Engineer: The target is gamma-glutamylcyclotransferase from Lacimicrobium, possibly a single domain of it.

Target sequence: MHNNADKCFYFAYGSNMSFQRIGARISPIQRVGVAQLLGFALKFHKVGRDGSAKGNAWCTGEEADSLWGVLYQLEHSQLEELDKIEGKGQGYDRRTVAVYQGPERVETQIYVATHIDDSLRPFDWYLHHVLSGARQNNLPVEHQNLIVQTTSIEDPDRDRYHREVSIYDNL

Starting minibinder sequence: MIFSYLSKYYNFDDADIEFYAYKLIVVYGVKGFSDEEMKEILKKKYGIEDEEIQEKIIKKVKEILKQQ

Modelled complex:
């Protein structure tokens, strides 16, 4: 048996930064804290199965660029579960990168888009998840403003909209 | 070992308290649970044994549930 009991790190920069959303998807999972991936920017251009854009970690190569997100610690078996949720091999791939929590360099898993389309826009509920997570984790105000200023579209499936945002209602 | 280094630079802050409060609510459905039942979940599922931290999380659970 391979040693699959070891813990690993996962860096979330999209909707999984939301406390409610990650709680519904993977548990138990430990929050390590906020970190940044240098030389990357948040883009909403990953092709979603529903025809909308999802978030991507876009390499810019500029030292001044930073992608803020949340580090989690989880079991290797939970990473396999997360792969299914994220559609690894079906629009995202998982890669190892280094992020920084203050001065501390941490090797972590990240999902990066394999299919992009810059003409797509995120649905309103998706952006709501991303913004909720960014605010909950106290990401820098400039990062929150980029999310707020992102043009989104109304999801024509109103039942999906209500299901998605209901996790922020009565608990 | 790696987690140990991250703990050195990582202060258990208000975002952590809120995170674990939502885990108790969303995953374990702790509405109506006693403090002791919630502490047991925190210990067994998340390894959170520090009673001061446990009490902060439980207080946050009660605050969140009051907002309903």
């Amino acid at each position: 048996m391979h040693n699959n009991a070891d813990k690993c790190f996962y860096f979330a920069y999209g909707s999984n930064m939301s406390f409610q959303r990650i709680g519904a998807r993977i548990s138990p999972i430990q929050r390590v804290g906020v970190a940044q991936l240098l030389g990357f920017a948040l883009k909403f251009h990953k092709v979603g199965r529903d025809g909308s854009a999802k978030g991507n970690a876009w390499c810019t190569g500029e030292e001044a660029d930073s992608l803020w997100g949340v580090l989690y610690q989880l079991e290797h078996s939970q990473l396999e579960e997360l792969d299914k949720i994220e559609g690894k091999g079906q629009g995202y791939d998982r890669r190892t990168v280094a992020v920084y929590q203050g001065p501390e360099r941490v090797e972590t898993q990240i999902y990066v888009a394999t299919h992009i389309d810059d003409s797509l826009r995120p649905f309103d509920w998706y952006l709501h998840h991303v913004l909720s997570g960014a605010r909950q984790n106290n990401l820098p105000v400039e990062h929150q403003n980029l999310i707020v200023q992102t043009t989104s579209i109304e999801d024509p499936d109103r039942d999906r909209y209500h299901r998605e945002v209901s996790i922020y209602d009565n608990l | 070992m790696i987690f140990s280094y991250l703990s050195k630079y990582y202060n258990f802050d208000d975002a952590d308290i809120e995170f674990y409060a939502y885990k108790l609510i969303v995953v374990y459905g702790v509405k109506g649970f006693s403090d002791e039942e919630m502490k047991e979940i925190l210990k067994k599922k998340y390894g959170i044994e520090d009673e001061e931290i446990q009490e902060k999380i439980i207080k946050k659970v009660k605050e969140i549930l009051k907002q309903q």

Analyst: Every structure and every statement about binding here is a prediction from a modelled interface, not a measurement.

Engineer: What does F19->Q + K23->Y + I25->L do to the binder?

Analyst: It ranks lower than the starting design, with no reliable pose. All three sit in helix 2. In the starting design, F19 lies against target F19, R31 and Y72, K23 hydrogen-bonds to the backbone of target I26, and I25 touches target L171. Losing the aromatic ring could matter, but the mutations can't be separated.

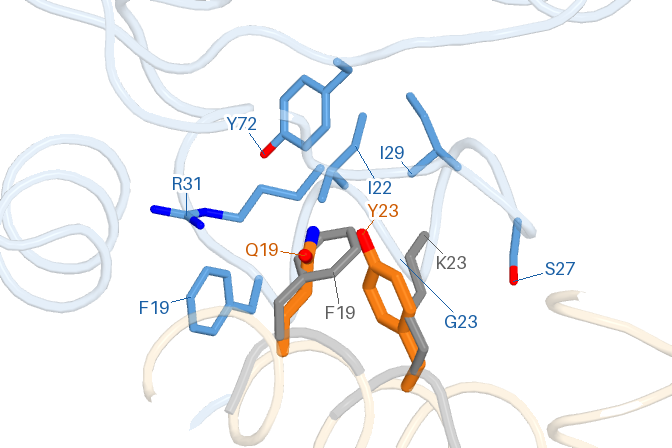
F19->Q and K23->Y near target F19, G23, R31 and Y72, with old side chains gray, new ones orange and target residues blue. Dashes in these pictures mark polar contacts in a single prediction; a bond that most other predictions lack is treated as absent in the text.

Engineer: How about I64->L, in helix 4?

Analyst: Predicted affinity is about the same. Isoleucine only grazes target L171, whereas leucine rests against it, but binder Q68 loses its contact with target N170. The gain and loss may cancel, and the starting design stays.

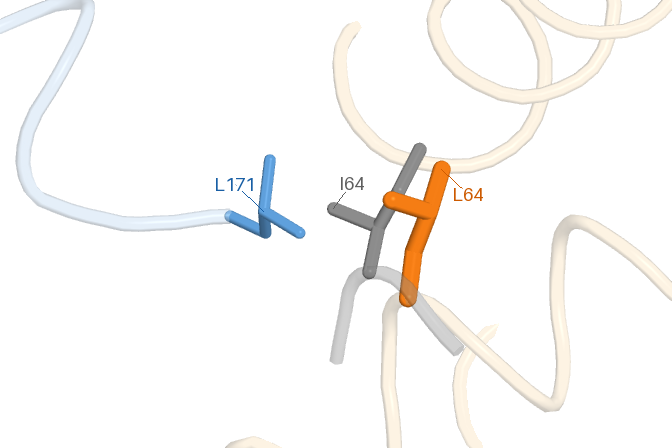
I64->L beside target L171.

Engineer: And D13->E, in the loop before helix 2?

Analyst: That is computed to be unfavorable. D13 forms a salt bridge with target R31, and the variant has no dependable pose. Glutamate keeps the charge but adds a carbon, so the bridge probably depends on reach as well as charge.

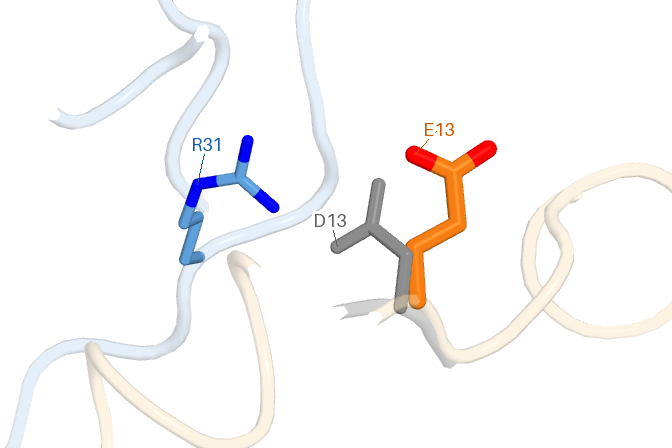
D13->E beside target R31.

Engineer: What happens with V27->G, in helix 2?

Analyst: The modelled interaction gets much stronger, making this the best design so far. Valine sat against target G23 and S27, while glycine only brushes G23. Binder K23 gains a hydrogen bond to the backbone of target G23, and binder V26 now meets target G23 and A24, though Q68 loses target N170. Glycine usually costs a helix stability, but here removing the side chain seems to let the two helices approach more closely.

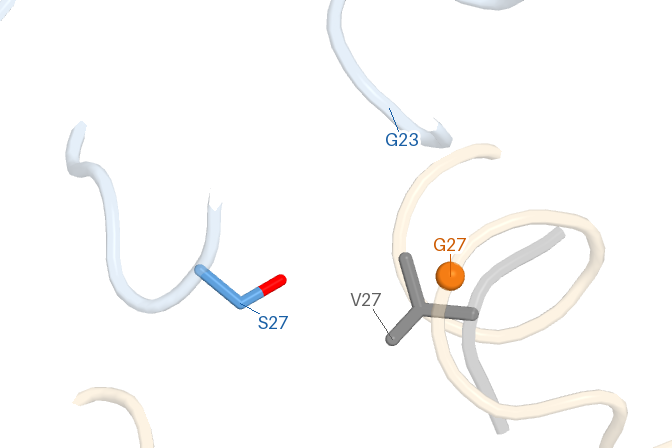
V27->G with target G23 and S27.

Engineer: With G27 in place, what does E18->L do?

Analyst: The ranking is essentially unchanged, so E18 stays. This helix 2 glutamate touches target F19, and leucine keeps that contact while also reaching target Q136. The position apparently tolerates either a charged or a nonpolar side chain.

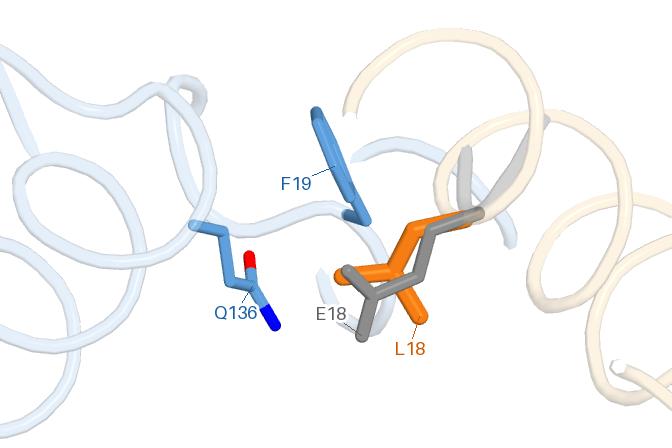
E18->L with target F19 and Q136.

Engineer: What about Y20->E, on the same helix?

Analyst: Predicted affinity is far lower. Tyrosine hydrogen-bonds to the backbone of target R31, while glutamate finds no lasting partner. The pose shifts, binder Y22 leaves target L171, and binder K23 trades target G23 for the backbone of I29. Tyrosine's long, rigid reach probably helps position the helix.

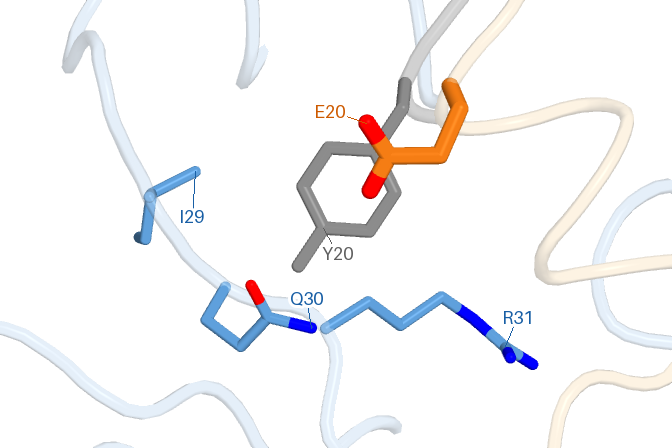
Y20->E with target I29, Q30 and R31.

Engineer: And G27->Y?

Analyst: It ranks far worse than the best design so far, with no trustworthy pose. Glycine sits close to target G23, where a bulky ring would presumably hold the helices apart. That fits with glycine also outranking valine here.

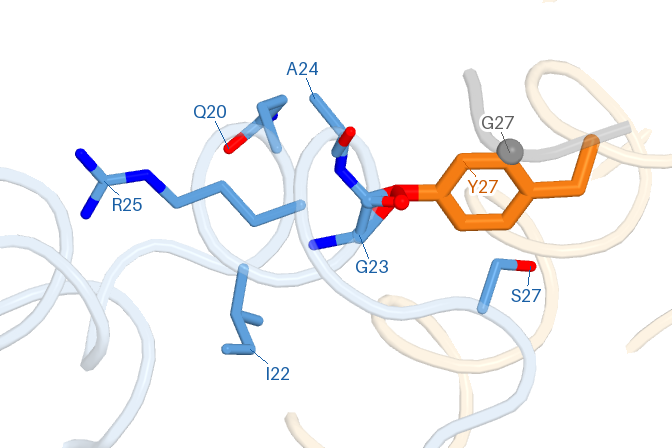
G27->Y with target Q20, G23, A24 and S27.

Engineer: How does D13->A + F19->Y + Y20->N fare?

Analyst: It is computed to be strongly unfavorable, and no clear pose emerges. Alanine can't form D13's salt bridge to target R31, and asparagine is much shorter than the tyrosine that reaches R31's backbone. Position 19 also gains a hydroxyl where it meets target F19, I29, R31 and Y72. Any of these could contribute.

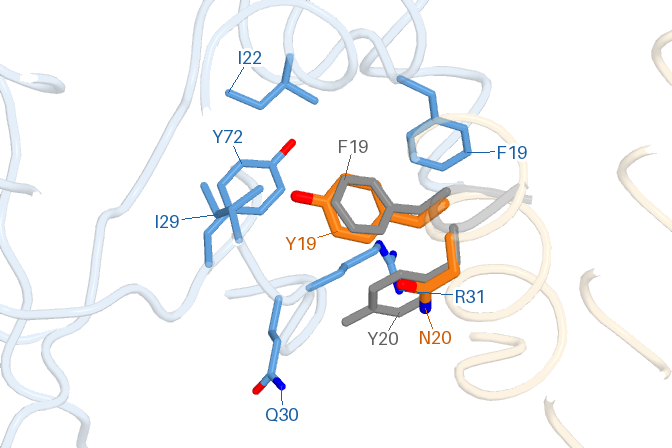
F19->Y and Y20->N, overlaid on the earlier pose, with target F19, I29, R31 and Y72.

Engineer: What about D16->L + F19->Q + Y46->A?

Analyst: The modelled interaction gets much weaker, leaving the pose uncertain. D16, in helix 2, also forms a salt bridge with target R31, and leucine has no charge to offer. The variant sheds both the F19 ring and the Y46 ring, which lies on target P28 from helix 3. Their separate costs are unknown.

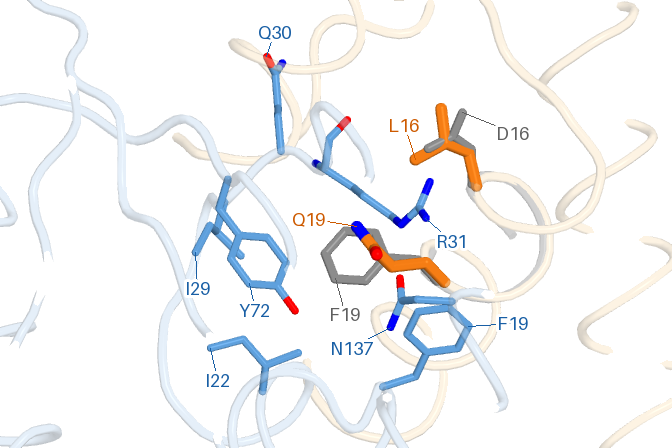
F19->Q and D16->L, overlaid on the earlier pose, with target F19, R31 and Y72.

Engineer: And A15->D + D16->Q + Q68->K?

Analyst: This ranks far lower and has no convincing pose. A15, in helix 2, lightly touches target F19, R31 and Q136, while the terminal Q68 rests on target L171. Glutamine neutralizes D16, and the new neighboring aspartate doesn't rescue the variant, though no single mutation can be blamed.

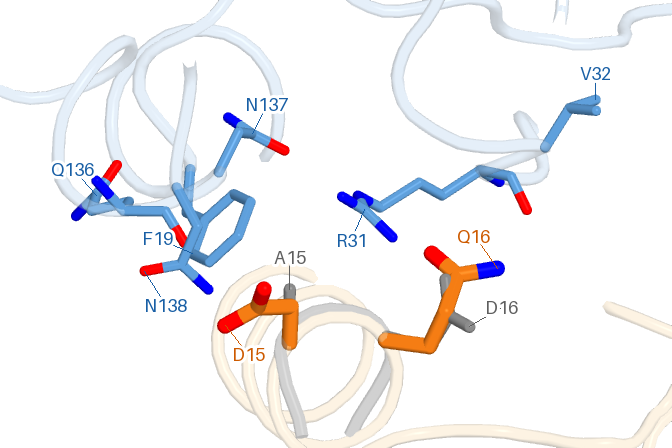
D16->Q and A15->D, overlaid on the earlier pose, with target F19, R31 and Q136.

Engineer: What does A15->K do alone?

Analyst: Predicted affinity is much lower, without a settled pose. Where alanine just skims the target, lysine brings a long, positive side chain near target R31. Crowding, charge repulsion or both are plausible causes.

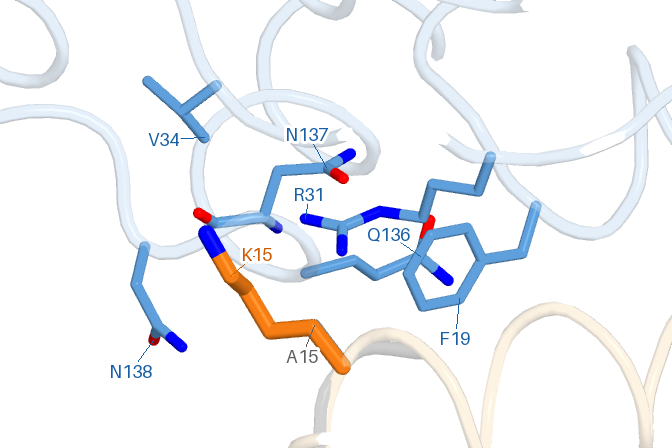
A15->K, overlaid on the earlier pose, with target F19, R31 and Q136.

Engineer: How about I64->N?

Analyst: It ranks far worse, and the binder can't be placed reliably. I64's faint contact with target L171 doesn't explain so large a drop. Since leucine was tolerated earlier, a nonpolar side chain may be needed here to support the binder's own fold.

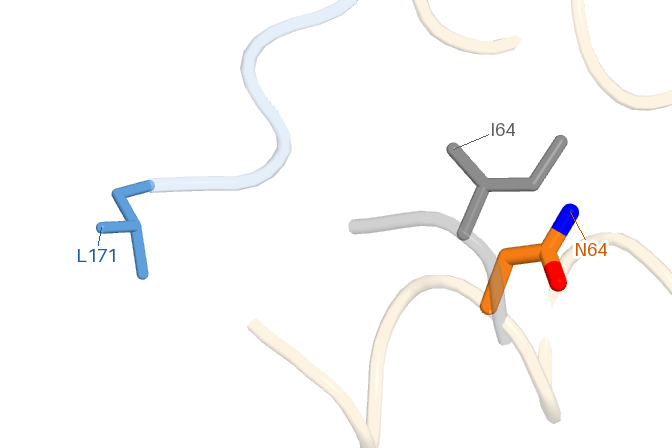
I64->N beside target L171.

Engineer: And D16->E?

Analyst: That is computed to be very unfavorable, with no dependable pose. Glutamate could in principle keep the salt bridge to target R31. As at position 13, the inference is that aspartate's shorter side chain puts the charge in a better place.

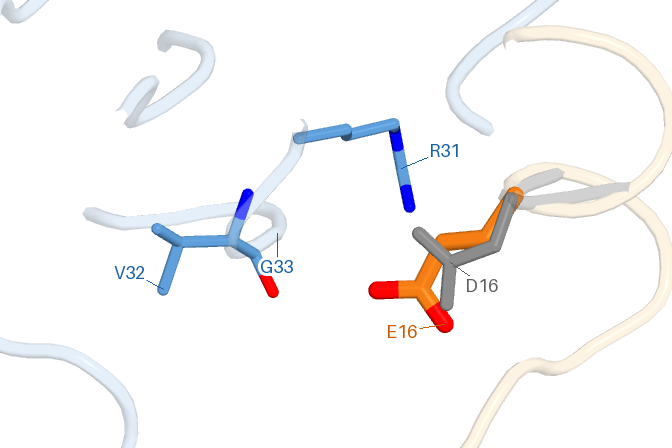
D16->E, overlaid on the earlier pose, with target R31, V32 and G33.

Engineer: What happens with Y20->L?

Analyst: The modelled interaction gets far weaker. Leucine's side chain can't hydrogen-bond to the backbone of target R31, and it keeps no consistent contact. The binder shifts, bringing its Y5 against target Q30 and breaking D13's salt bridge. Together with the glutamate result, this suggests that neither charge nor nonpolar bulk replaces tyrosine.

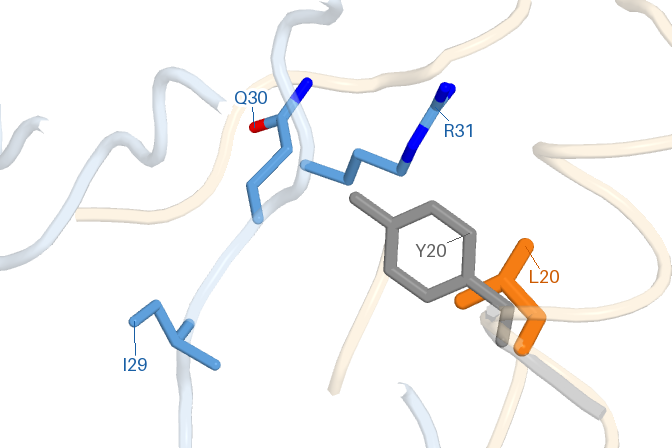
Y20->L with target I29, Q30 and R31.

Engineer: And F3->L, in helix 1?

Analyst: It ranks higher and becomes the best design so far. Neither residue has a sustained contact with the target, so the contacts don't explain the gain. An effect on the binder's internal packing is possible.

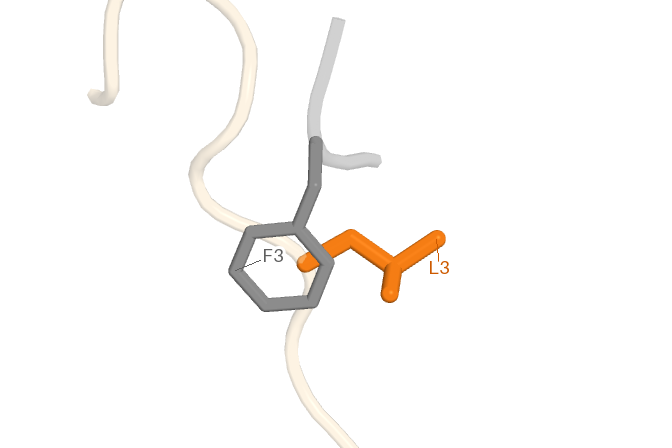
F3->L, with no target residue close enough to be drawn.

Engineer: With L3 and G27 carried forward, what does V26->K do?

Analyst: Predicted affinity is far lower, and the pose is unresolved. Valine, in helix 2, fits against target Q20, G23 and A24. A long, charged side chain may be hard to accommodate there with the surrounding binder residues as they are.

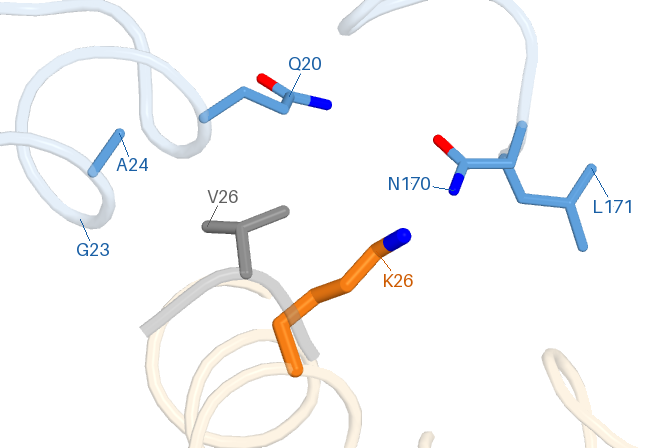
V26->K with target Q20, G23 and A24.

Engineer: What about I2->L + Y9->W + Y22->E?

Analyst: The variant ranks much lower, with no reliable pose. In helix 1, I2 only grazes target V32 and Y9 has no regular contact. Y22, in helix 2, lies against target F19, Q20 and L171 and hydrogen-bonds to Q20. Losing that ring is the likeliest cause, but it isn't isolated.

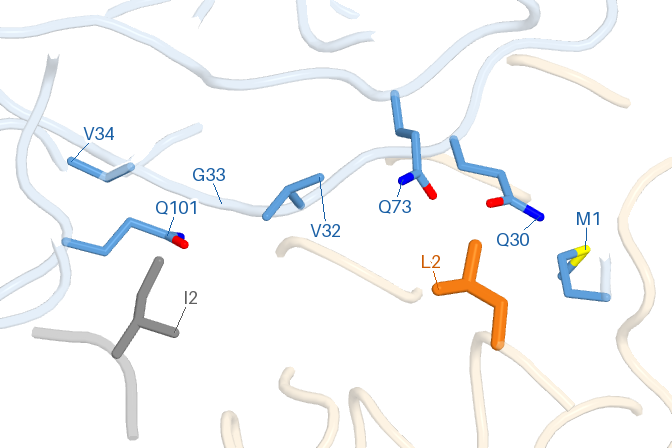
I2->L, overlaid on the earlier pose, with target Q30, V32 and G33.

Engineer: And K8->Y + F19->I + Y20->W?

Analyst: This is computed to be strongly unfavorable, again without a clear pose. K8, in helix 1, hydrogen-bonds to the backbone of target V32. Isoleucine lacks the flat ring that F19 sets among target F19, I22, I29, R31 and Y72, and tryptophan lacks Y20's hydroxyl. The loss could come from any of them.

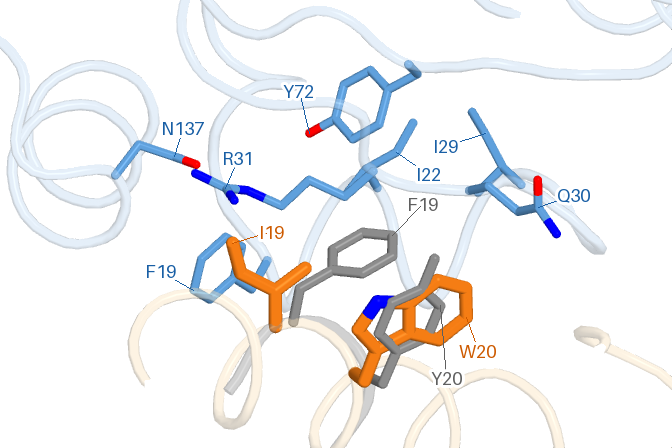
F19->I and Y20->W, overlaid on the earlier pose, with target F19, I29, R31 and Y72.

Engineer: How does K23->Q + V26->K + V61->A fare?

Analyst: It ranks better than the best design so far and replaces it. K23 hydrogen-bonded to target S27 and the backbones of G23 and I26, whereas Q23 bonds to the backbone of target I29. K26 keeps valine's contacts with target Q20, G23 and A24 and adds a hydrogen bond to the backbone of I167. Position 61, in helix 4, stays off the target. Binder Y20, K45 and Q68 also gain contacts with target Q30, P28 and N170, respectively.

V26->K alone ranked far worse, so its effect depends on the accompanying mutations. Removing the nearby positive charge at 23 may help, but the credit can't be divided.

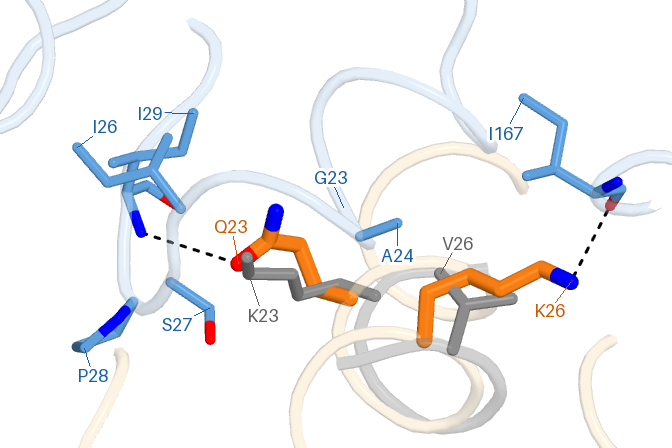
K23->Q and V26->K with target G23, A24, I26, I29 and I167.

Engineer: Which design is best overall?

Analyst: The one carrying F3->L + K23->Q + V26->K + V27->G + V61->A. It ranks far higher than the starting design, and its predicted interface is confident.

Final sequence: MILSYLSKYYNFDDADIEFYAYQLIKGYGVKGFSDEEMKEILKKKYGIEDEEIQEKIIKKAKEILKQQ

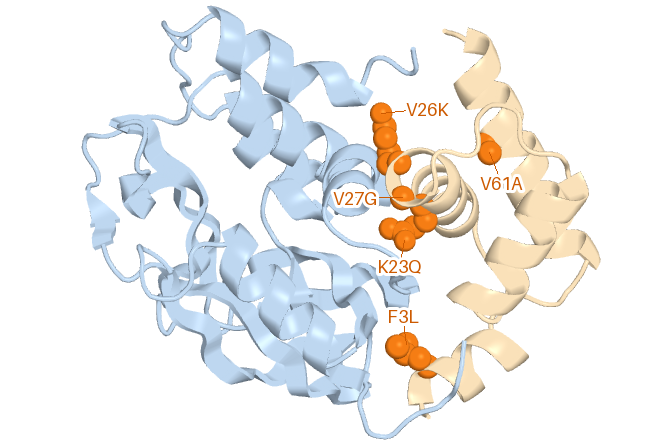
The final complex, with the target pale blue, the binder pale orange and side chains that differ from the start as orange spheres.

Engineer: What does this target want from a binder?

Analyst: The predictions favor an interface carried by helix 2 and the loop before it. Target R31 pairs with short acidic side chains, D13 and D16, and its backbone hydrogen-bonds to Y20. Binder F19 and Y22 put aromatic rings against the surface around target F19, and Y46 covers target P28, although those rings were only changed alongside other mutations. Near target G23, glycine is favored at binder position 27, and K26 is favored in combination with Q23 and A61. Position 64 suits a nonpolar residue, and position 18 accepts glutamate or leucine.

The predictions argue against lengthening either aspartate, replacing Y20, putting lysine at 15, adding bulk at 27, making 64 polar, or introducing K26 on its own.